Engineer: The target is DNA polymerase III subunit chi from Gammaproteobacteria incertae sedis.

Target sequence: MSRVDFYILQNSVADGRYLFACKLAEKVHSLGNRIYIHTSSAADSAALDELLWTFRAGSFLPHAVSQDESMPVLIGHDSEPTDQRQVLINLAGSVPSFFSRFERVVEIIENGDAERQDGRVRFISYREHGIEPTPHNLTL

Starting minibinder: MSRAERRYLERYYEKALRYYIEEYREGASPEEIFEDLLHNAGFDEELARAAVEDVLDHYRSGSEEPTFRRYRELYEQ

Predicted structure:
Amino acid sequence: MSRVDFYILQNSVADGRYLFACKLAEKVHSLGNRIYIHTSSAADSAALDELLWTFRAGSFLPHAVSQDESMPVLIGHDSEPTDQRQVLINLAGSVPSFFSRFERVVEIIENGDAERQDGRVRFISYREHGIEPTPHNLTL
Amino acid sequence: MSRAERRYLERYYEKALRYYIEEYREGASPEEIFEDLLHNAGFDEELARAAVEDVLDHYRSGSEEPTFRRYRELYEQ
């Protein structure tokens, strides 16, 4: 059964959800894990792909959008990866149907009323699958 | 190596080269840069050595832009 972590941002930062996803992907990769980052669209995947190059000058995190499953960090928006990966980072608006393939699922909630409401919907969805998500409050 | 893999490696190398040019300017030694390329950036020894040489070539040349000569010697042809 998947472990689900909710990271709840206590401050407003431009692109905070995406920025935290990059920082987390770097950390999780350094621990020896392979990661899938799920986005809502090709445009979102391209934006994240570029952010992973630029979010920190000293970061050298190997990544690709969907077509190169050899990369330890894979970004996708239409399909799930075919290879085994330990960590899913969800940047889409809904819980992916394939989330249970992953040992760990990460949700990120930006500061704001609408964002917290959308996050609560996803939180309840995991509970309906029999998972009690773990919330973590943080300042980015 | 596929065309996609080669293009990815080139971008990765360029990012590393520009980063370590600044580190060198700020006082990092060639030995420190080499170690960091191996252990933090994940370069193999041959690629790490090429990157250090490209950093030093850039510094010695005084050029605004790095030339990637040592990288090209490894992977082009």

Analyst: Every structure and outcome here comes from computational prediction, and none is measured in an experiment.

Engineer: What does Y19L do in the binder's first helix?

Analyst: Y19L is predicted to weaken binding. The binder's Tyr19 lies against Ala57, Gly58 and Phe60 in a target loop. With leucine there, the binder cannot be placed reliably, so its new contacts are unknown. A flat ring may cover that loop better than a branched side chain does. The starting design remains the parent sequence, meaning the best so far and the one we edit next.

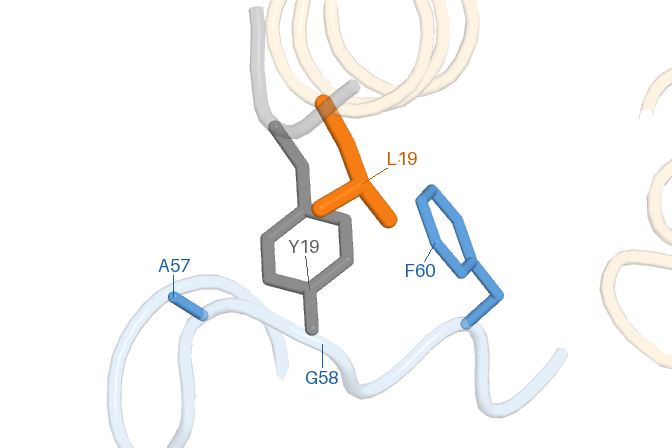
Y19L beside target Ala57, Gly58 and Phe60, with the old side chain in gray, the new one in orange and target residues in blue. Throughout, dashed lines are the polar contacts of just the one model drawn; the text counts only contacts that most of the models share.

Engineer: How about A16L, one helical turn earlier?

Analyst: A16L is expected to hurt and is not kept. The binder's Ala16 touches target Phe60 with just a methyl group. Leucine adds hydrophobic surface but may not have room beside that ring. Crowding is only an inference, because this design yields no dependable model of the complex.

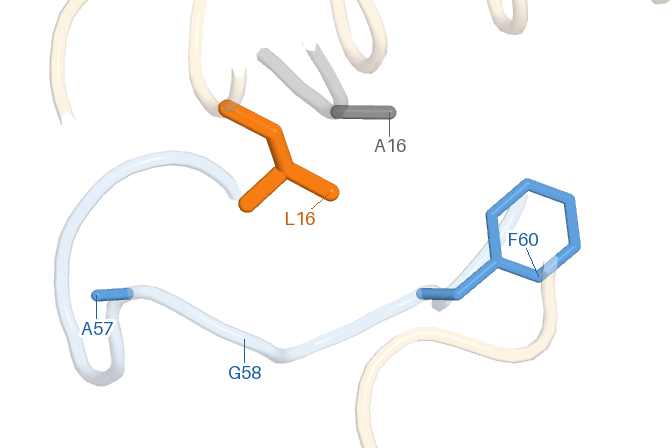
A16L near target Ala57, Gly58 and Phe60.

Engineer: What happens with K15Y?

Analyst: That design is predicted to bind more weakly, so the parent sequence stands. The binder's Lys15 hydrogen-bonds to the backbone of target Trp53, Arg56 and Ser59 while resting against Trp53, Ala57 and Phe60. The tyrosine design's placement is uncertain, but a single hydroxyl probably cannot replace an ammonium group that donates hydrogen bonds in several directions.

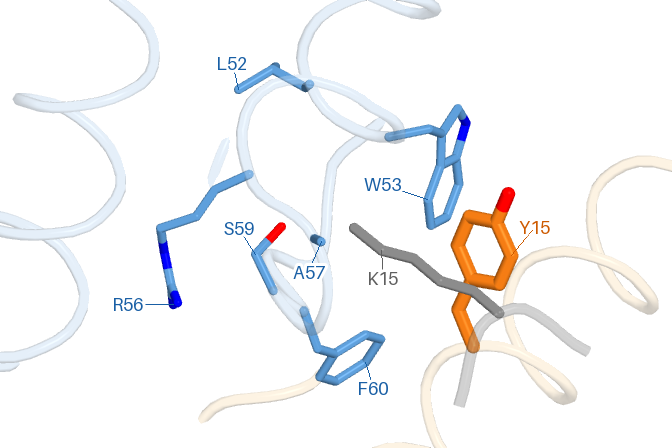
K15Y among target Leu52, Trp53, Arg56, Ala57, Ser59 and Phe60.

Engineer: And R11W+K15M?

Analyst: The pair is computed to be unfavorable and is dropped. The binder's Arg11 forms a salt bridge with target Glu50 and leans on Trp53. Tryptophan cannot supply that charge, and methionine cannot donate the hydrogen bonds of the binder's Lys15. Either loss could matter, but the substitutions come together and leave no trustworthy pose to inspect.

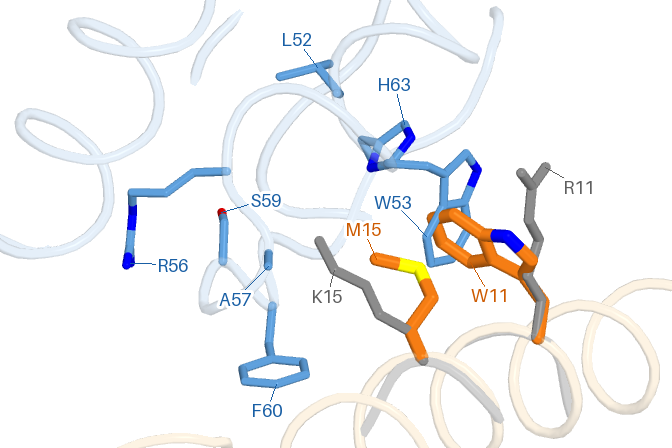
R11W+K15M laid onto the earlier design's pose, with target residues including Trp53, Arg56, Ser59 and Phe60.

Engineer: What does Y12A give?

Analyst: Y12A is predicted to bind far more tightly and becomes the parent sequence. The binder's Tyr12 contacts target Trp53 and Phe60 and hydrogen-bonds to the Phe60 backbone. Alanine keeps only the Trp53 contact, but the binder's Tyr8, previously bonded to the backbone of target His63, now takes over the bond to Phe60. My inference is that removing the bulky ring lets Tyr8 and its helix settle better. A residue can make attractive contacts and still obstruct a better arrangement.

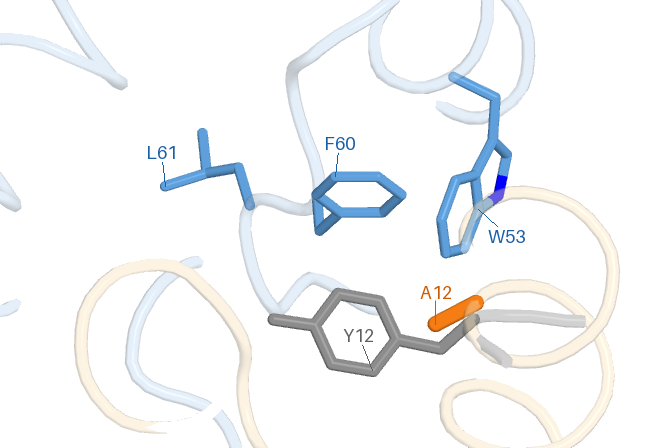
Y12A next to target Trp53, Phe60 and Leu61.

Engineer: With that alanine in place, how does R11E+A12N fare?

Analyst: It is predicted to bind much worse, so the binder keeps Arg11 and Ala12. Both touch target Trp53 in the parent sequence, whereas the new design has no convincing bound arrangement. Glutamate would put a negative charge near target Glu50 in place of a salt bridge, and asparagine would bring a larger, polar group beside Trp53. Their effects cannot be separated here.

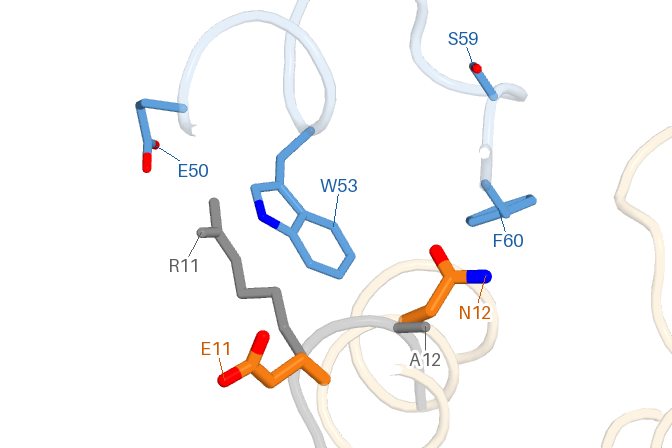
R11E+A12N with target Glu50, Trp53, Ser59 and Phe60.

Engineer: What about Y8R+A12R?

Analyst: This combination is computed to be strongly unfavorable and is set aside. The binder's Tyr8 sits against target Trp53, Pro62 and Met71 and bonds to the Phe60 backbone. Arg8 instead forms a salt bridge with target Asp49, hydrogen-bonds to His63 and touches Trp53, Ala64 and Met71. The binder's Arg12 reaches beyond Trp53 to target Phe60 and Pro62 and takes the backbone bond, while its Lys15 loses its packing against Trp53. The new polar contacts apparently do not repay the disturbed fit.

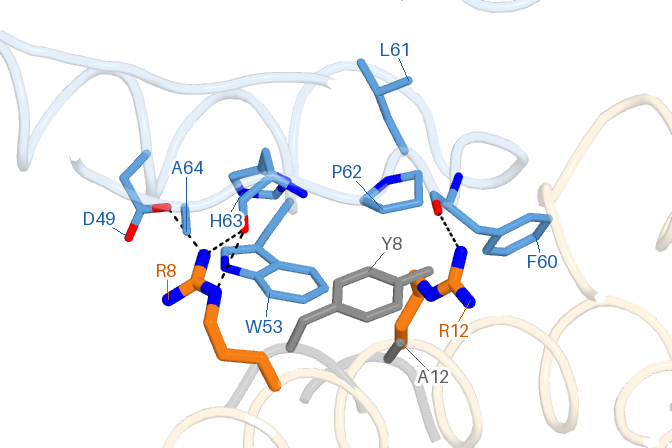
Y8R+A12R with target residues including Asp49, Trp53, Phe60, Pro62 and His63.

Engineer: What is the effect of E5P?

Analyst: E5P is predicted to weaken binding, so the binder retains Glu5. The glutamate rests against target Ser70, while proline meets Asp68. Proline lacks a backbone amide hydrogen and may alter the start of the first helix, though the contact change alone does not explain the result.

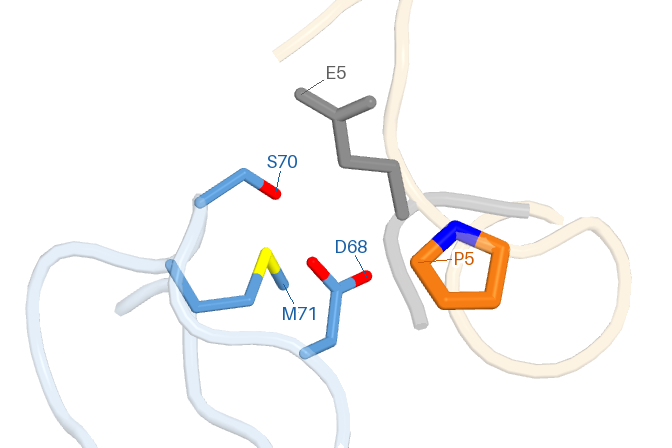
E5P near target Asp68, Ser70 and Met71.

Engineer: And E5F+Y19S?

Analyst: Predicted binding is about the same, and the parent sequence stays. The binder's Phe5 lies against target Met71 instead of Ser70. Its Ser19 only grazes target Ala57, giving up the tyrosine's coverage of Gly58 and Phe60, and its Tyr20 also loses contact with Phe60. The new hydrophobic contact might offset those losses, or serine might simply be tolerated. Neither substitution appears alone here to settle that.

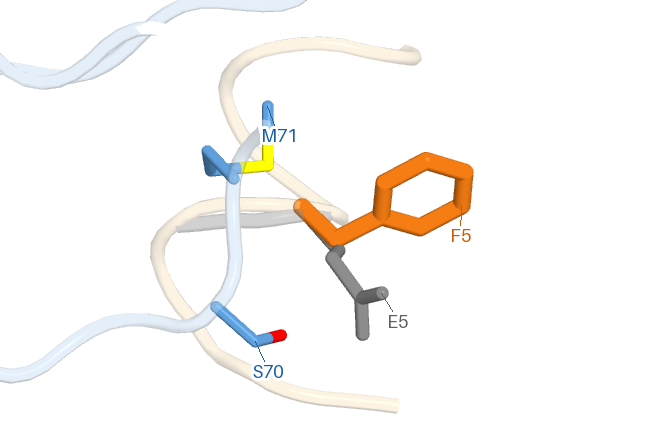
E5F beside target Ser70 and Met71.

Engineer: How does S2H+R11K compare?

Analyst: It is expected to hurt and is not carried forward. The binder's Ser2, in a loop, hydrogen-bonds to target Ser70, whereas His2 merely brushes Glu69. Lys11 preserves the arginine's salt bridge to target Glu50 and its contact with Trp53. The cost could come from the lost hydrogen bond, or from losing arginine's flat guanidinium group beside the tryptophan ring.

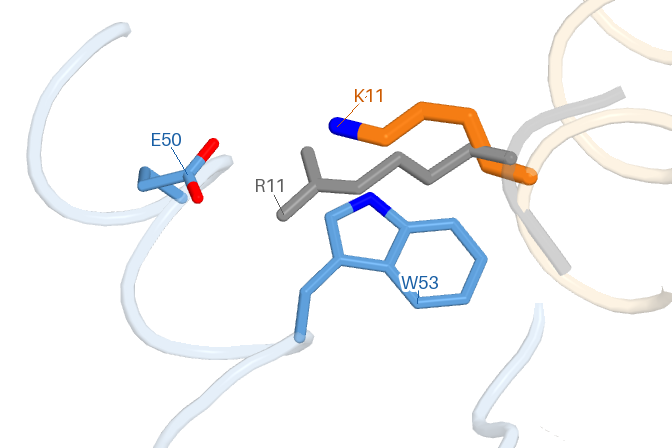
R11K with target Glu50 and Trp53.

Engineer: What comes of R11F+A12M?

Analyst: This design is predicted to bind far more weakly, leaving the parent sequence in place. The binder's Arg11 and Ala12 both meet target Trp53, but their hydrophobic replacements give no reliable docking geometry. Phenylalanine cannot form the salt bridge with target Glu50, and methionine restores bulk where trimming it is predicted to help. Both are plausible causes.

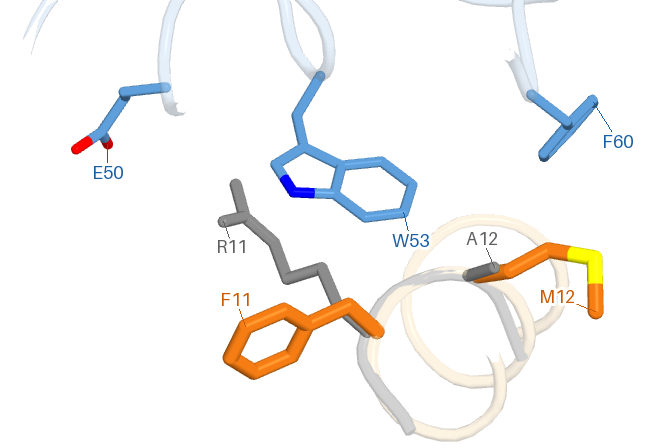
R11F+A12M alongside target Glu50, Trp53 and Phe60.

Engineer: What about A51I+H58F, in the binder's third helix?

Analyst: The pair is predicted to strengthen binding, and both substitutions join Y12A in the parent sequence. Neither position makes a persistent target contact before or after. Elsewhere, the binder's loop residue Phe43 gains a contact with target Phe60. The more hydrophobic side chains may adjust the binder's own packing and bring that loop into place, but this is an inference, and neither can take the credit alone.

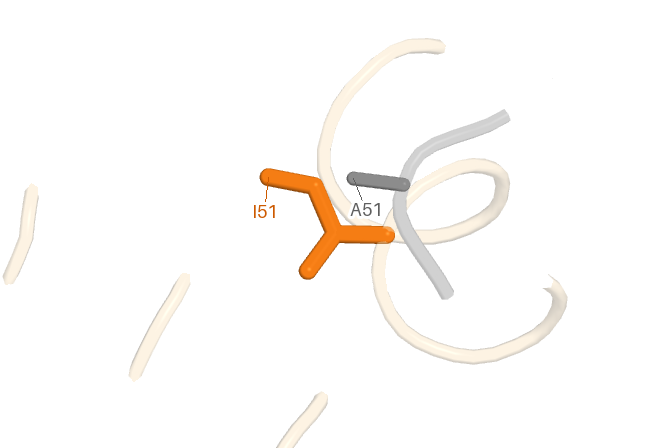
A51I in the binder, with no target residue close enough to be drawn.

Engineer: On that background, what does R11A do?

Analyst: R11A is computed to be unfavorable, so arginine stays. The binder's Ala11 still touches target Trp53, but the salt bridge to Glu50 is gone. Because this substitution comes alone, it suggests more directly that the long, positively charged side chain contributes something a small contact with Trp53 cannot.

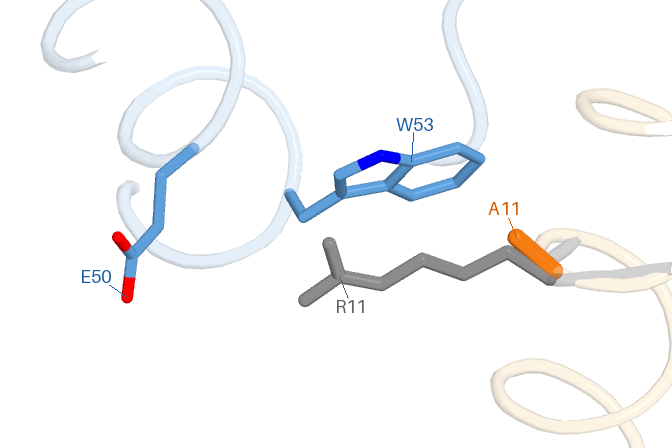
R11A beside target Glu50 and Trp53.

Engineer: How does Y8R+R25E turn out?

Analyst: It is expected to hurt considerably and is discarded. The binder's Tyr8 fits against target Trp53, Phe60, Pro62 and Met71 and bonds to the Phe60 backbone. Arg8 keeps only Met71 among these, turning to a salt bridge with target Asp49, a bond to the His63 backbone and packing against His63 and Ala64. The binder's Glu5 also ends up against the like-charged target Asp68. Binder position 25 has no lasting target contact in either form, so losing the tyrosine is the likelier cause, although an indirect effect of R25E remains possible.

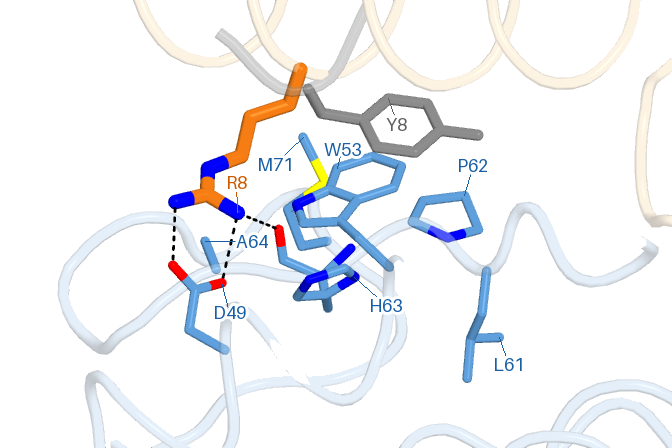
Y8R with target residues including Asp49, Trp53, His63, Ala64 and Met71.

Engineer: And E5S+Y20W?

Analyst: That design is predicted to bind much worse, and neither substitution is kept. The binder's Glu5 hydrogen-bonds to target Ser70 in the current parent sequence, while Ser5 only skims Met71. The binder's Tyr20 touches target Phe60, but Trp20 holds no consistent contact. The larger ring may not fit the same space, though either lost interaction could contribute.

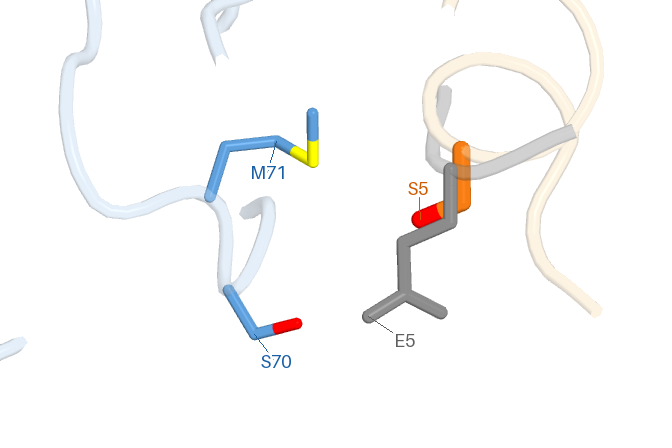
E5S near target Ser70 and Met71.

Engineer: What does Y19W do by itself?

Analyst: Y19W is predicted to weaken binding greatly, so tyrosine remains. The binder's Tyr19 spans target Ala57, Gly58 and Phe60, whereas Trp19 reaches only Ala57. Together with the leucine result, this suggests that shape matters more than hydrophobicity against this loop.

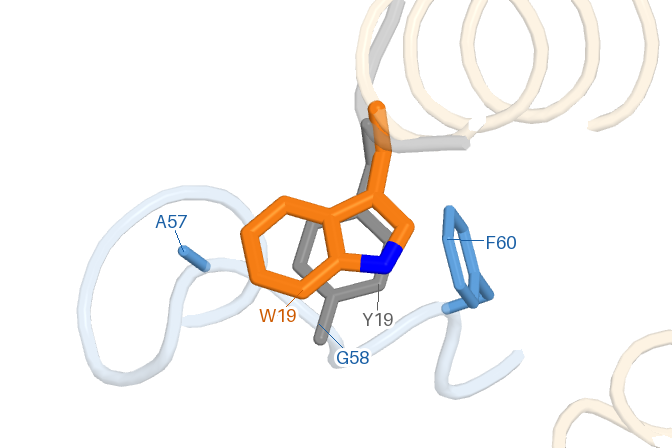
Y19W beside target Ala57, Gly58 and Phe60.

Engineer: And in the combination R11V+Y19W?

Analyst: It is computed to be strongly unfavorable against the parent sequence, which stays unchanged. The binder's Val11 touches target Trp53 but loses the Glu50 salt bridge. Here Trp19 does cover target Ala57, Gly58 and Phe60, and the binder's Lys15 gains a hydrogen bond to the Ala57 backbone. The missing charge may contribute, and tryptophan may fit poorly even when it touches the same residues as tyrosine.

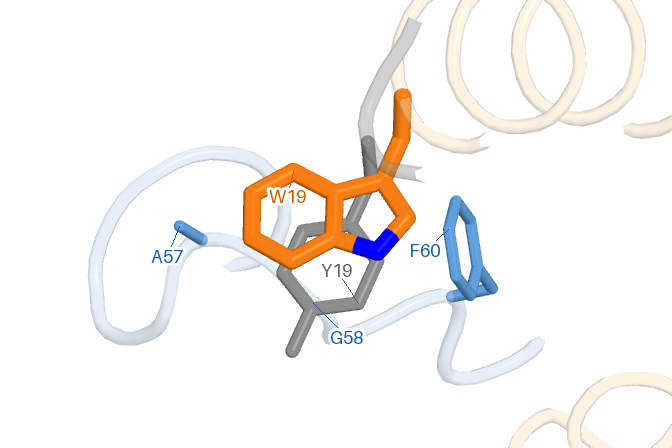
Y19W from the R11V+Y19W design, with target Ala57, Gly58 and Phe60.

Engineer: What happens with E5M?

Analyst: E5M leaves predicted binding essentially unchanged and is not adopted. The binder's Glu5 hydrogen bond to target Ser70 gives way to a hydrophobic contact between Met5 and target Met71. This looks like an even trade at a position that can use either kind of chemistry.

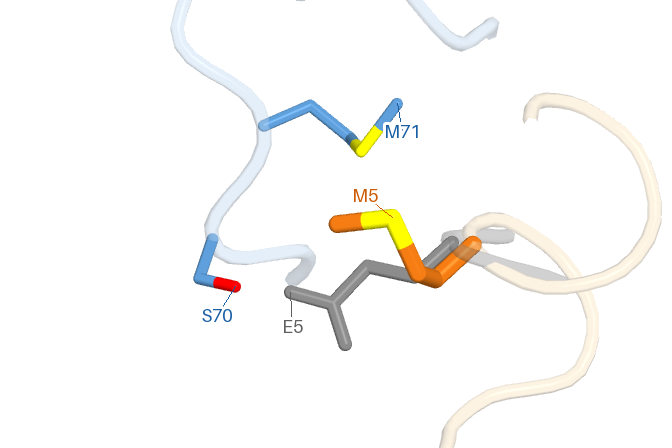
E5M next to target Ser70 and Met71.

Engineer: Which design is best overall?

Analyst: The one carrying Y12A+A51I+H58F. It is predicted to bind far better than the starting design, and its interface is modelled with confidence.

Final sequence: MSRAERRYLERAYEKALRYYIEEYREGASPEEIFEDLLHNAGFDEELARAIVEDVLDFYRSGSEEPTFRRYRELYEQ

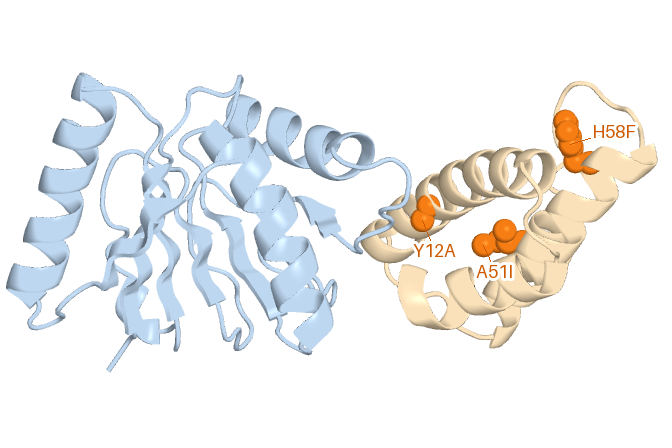
The whole final complex, with the target in pale blue, the binder in pale orange and the side chains changed by Y12A+A51I+H58F as orange spheres.

Engineer: So what does this target want from a binder?

Analyst: The predictions favor a helix fitted closely around target Trp53 and Phe60. On the binder, that means tyrosine at position 8 for ring packing and a backbone hydrogen bond, arginine at 11 to pair with target Glu50, and lysine at 15 to bond to the backbone of target Trp53, Arg56 and Ser59. Between these longer side chains, they favor small alanines at 12 and 16.

The binder's Tyr19, Tyr20, Ala41 and Phe43 complete the surroundings of target Phe60, possibly with indirect support from the Ile51 and Phe58 pair. Binder position 5 is more permissive, accepting glutamate toward target Ser70 or methionine toward Met71.

The predictions argue against proline at binder position 5, bulk at 12 or 16, leucine or tryptophan at 19, and giving up Arg11 or Lys15. Arginine at 8 and tryptophan at 20 also look risky, though that evidence comes only from paired substitutions. Overall, they favor preserving the polar anchors and leaving room for the target's aromatic rings over adding larger side chains at the interface.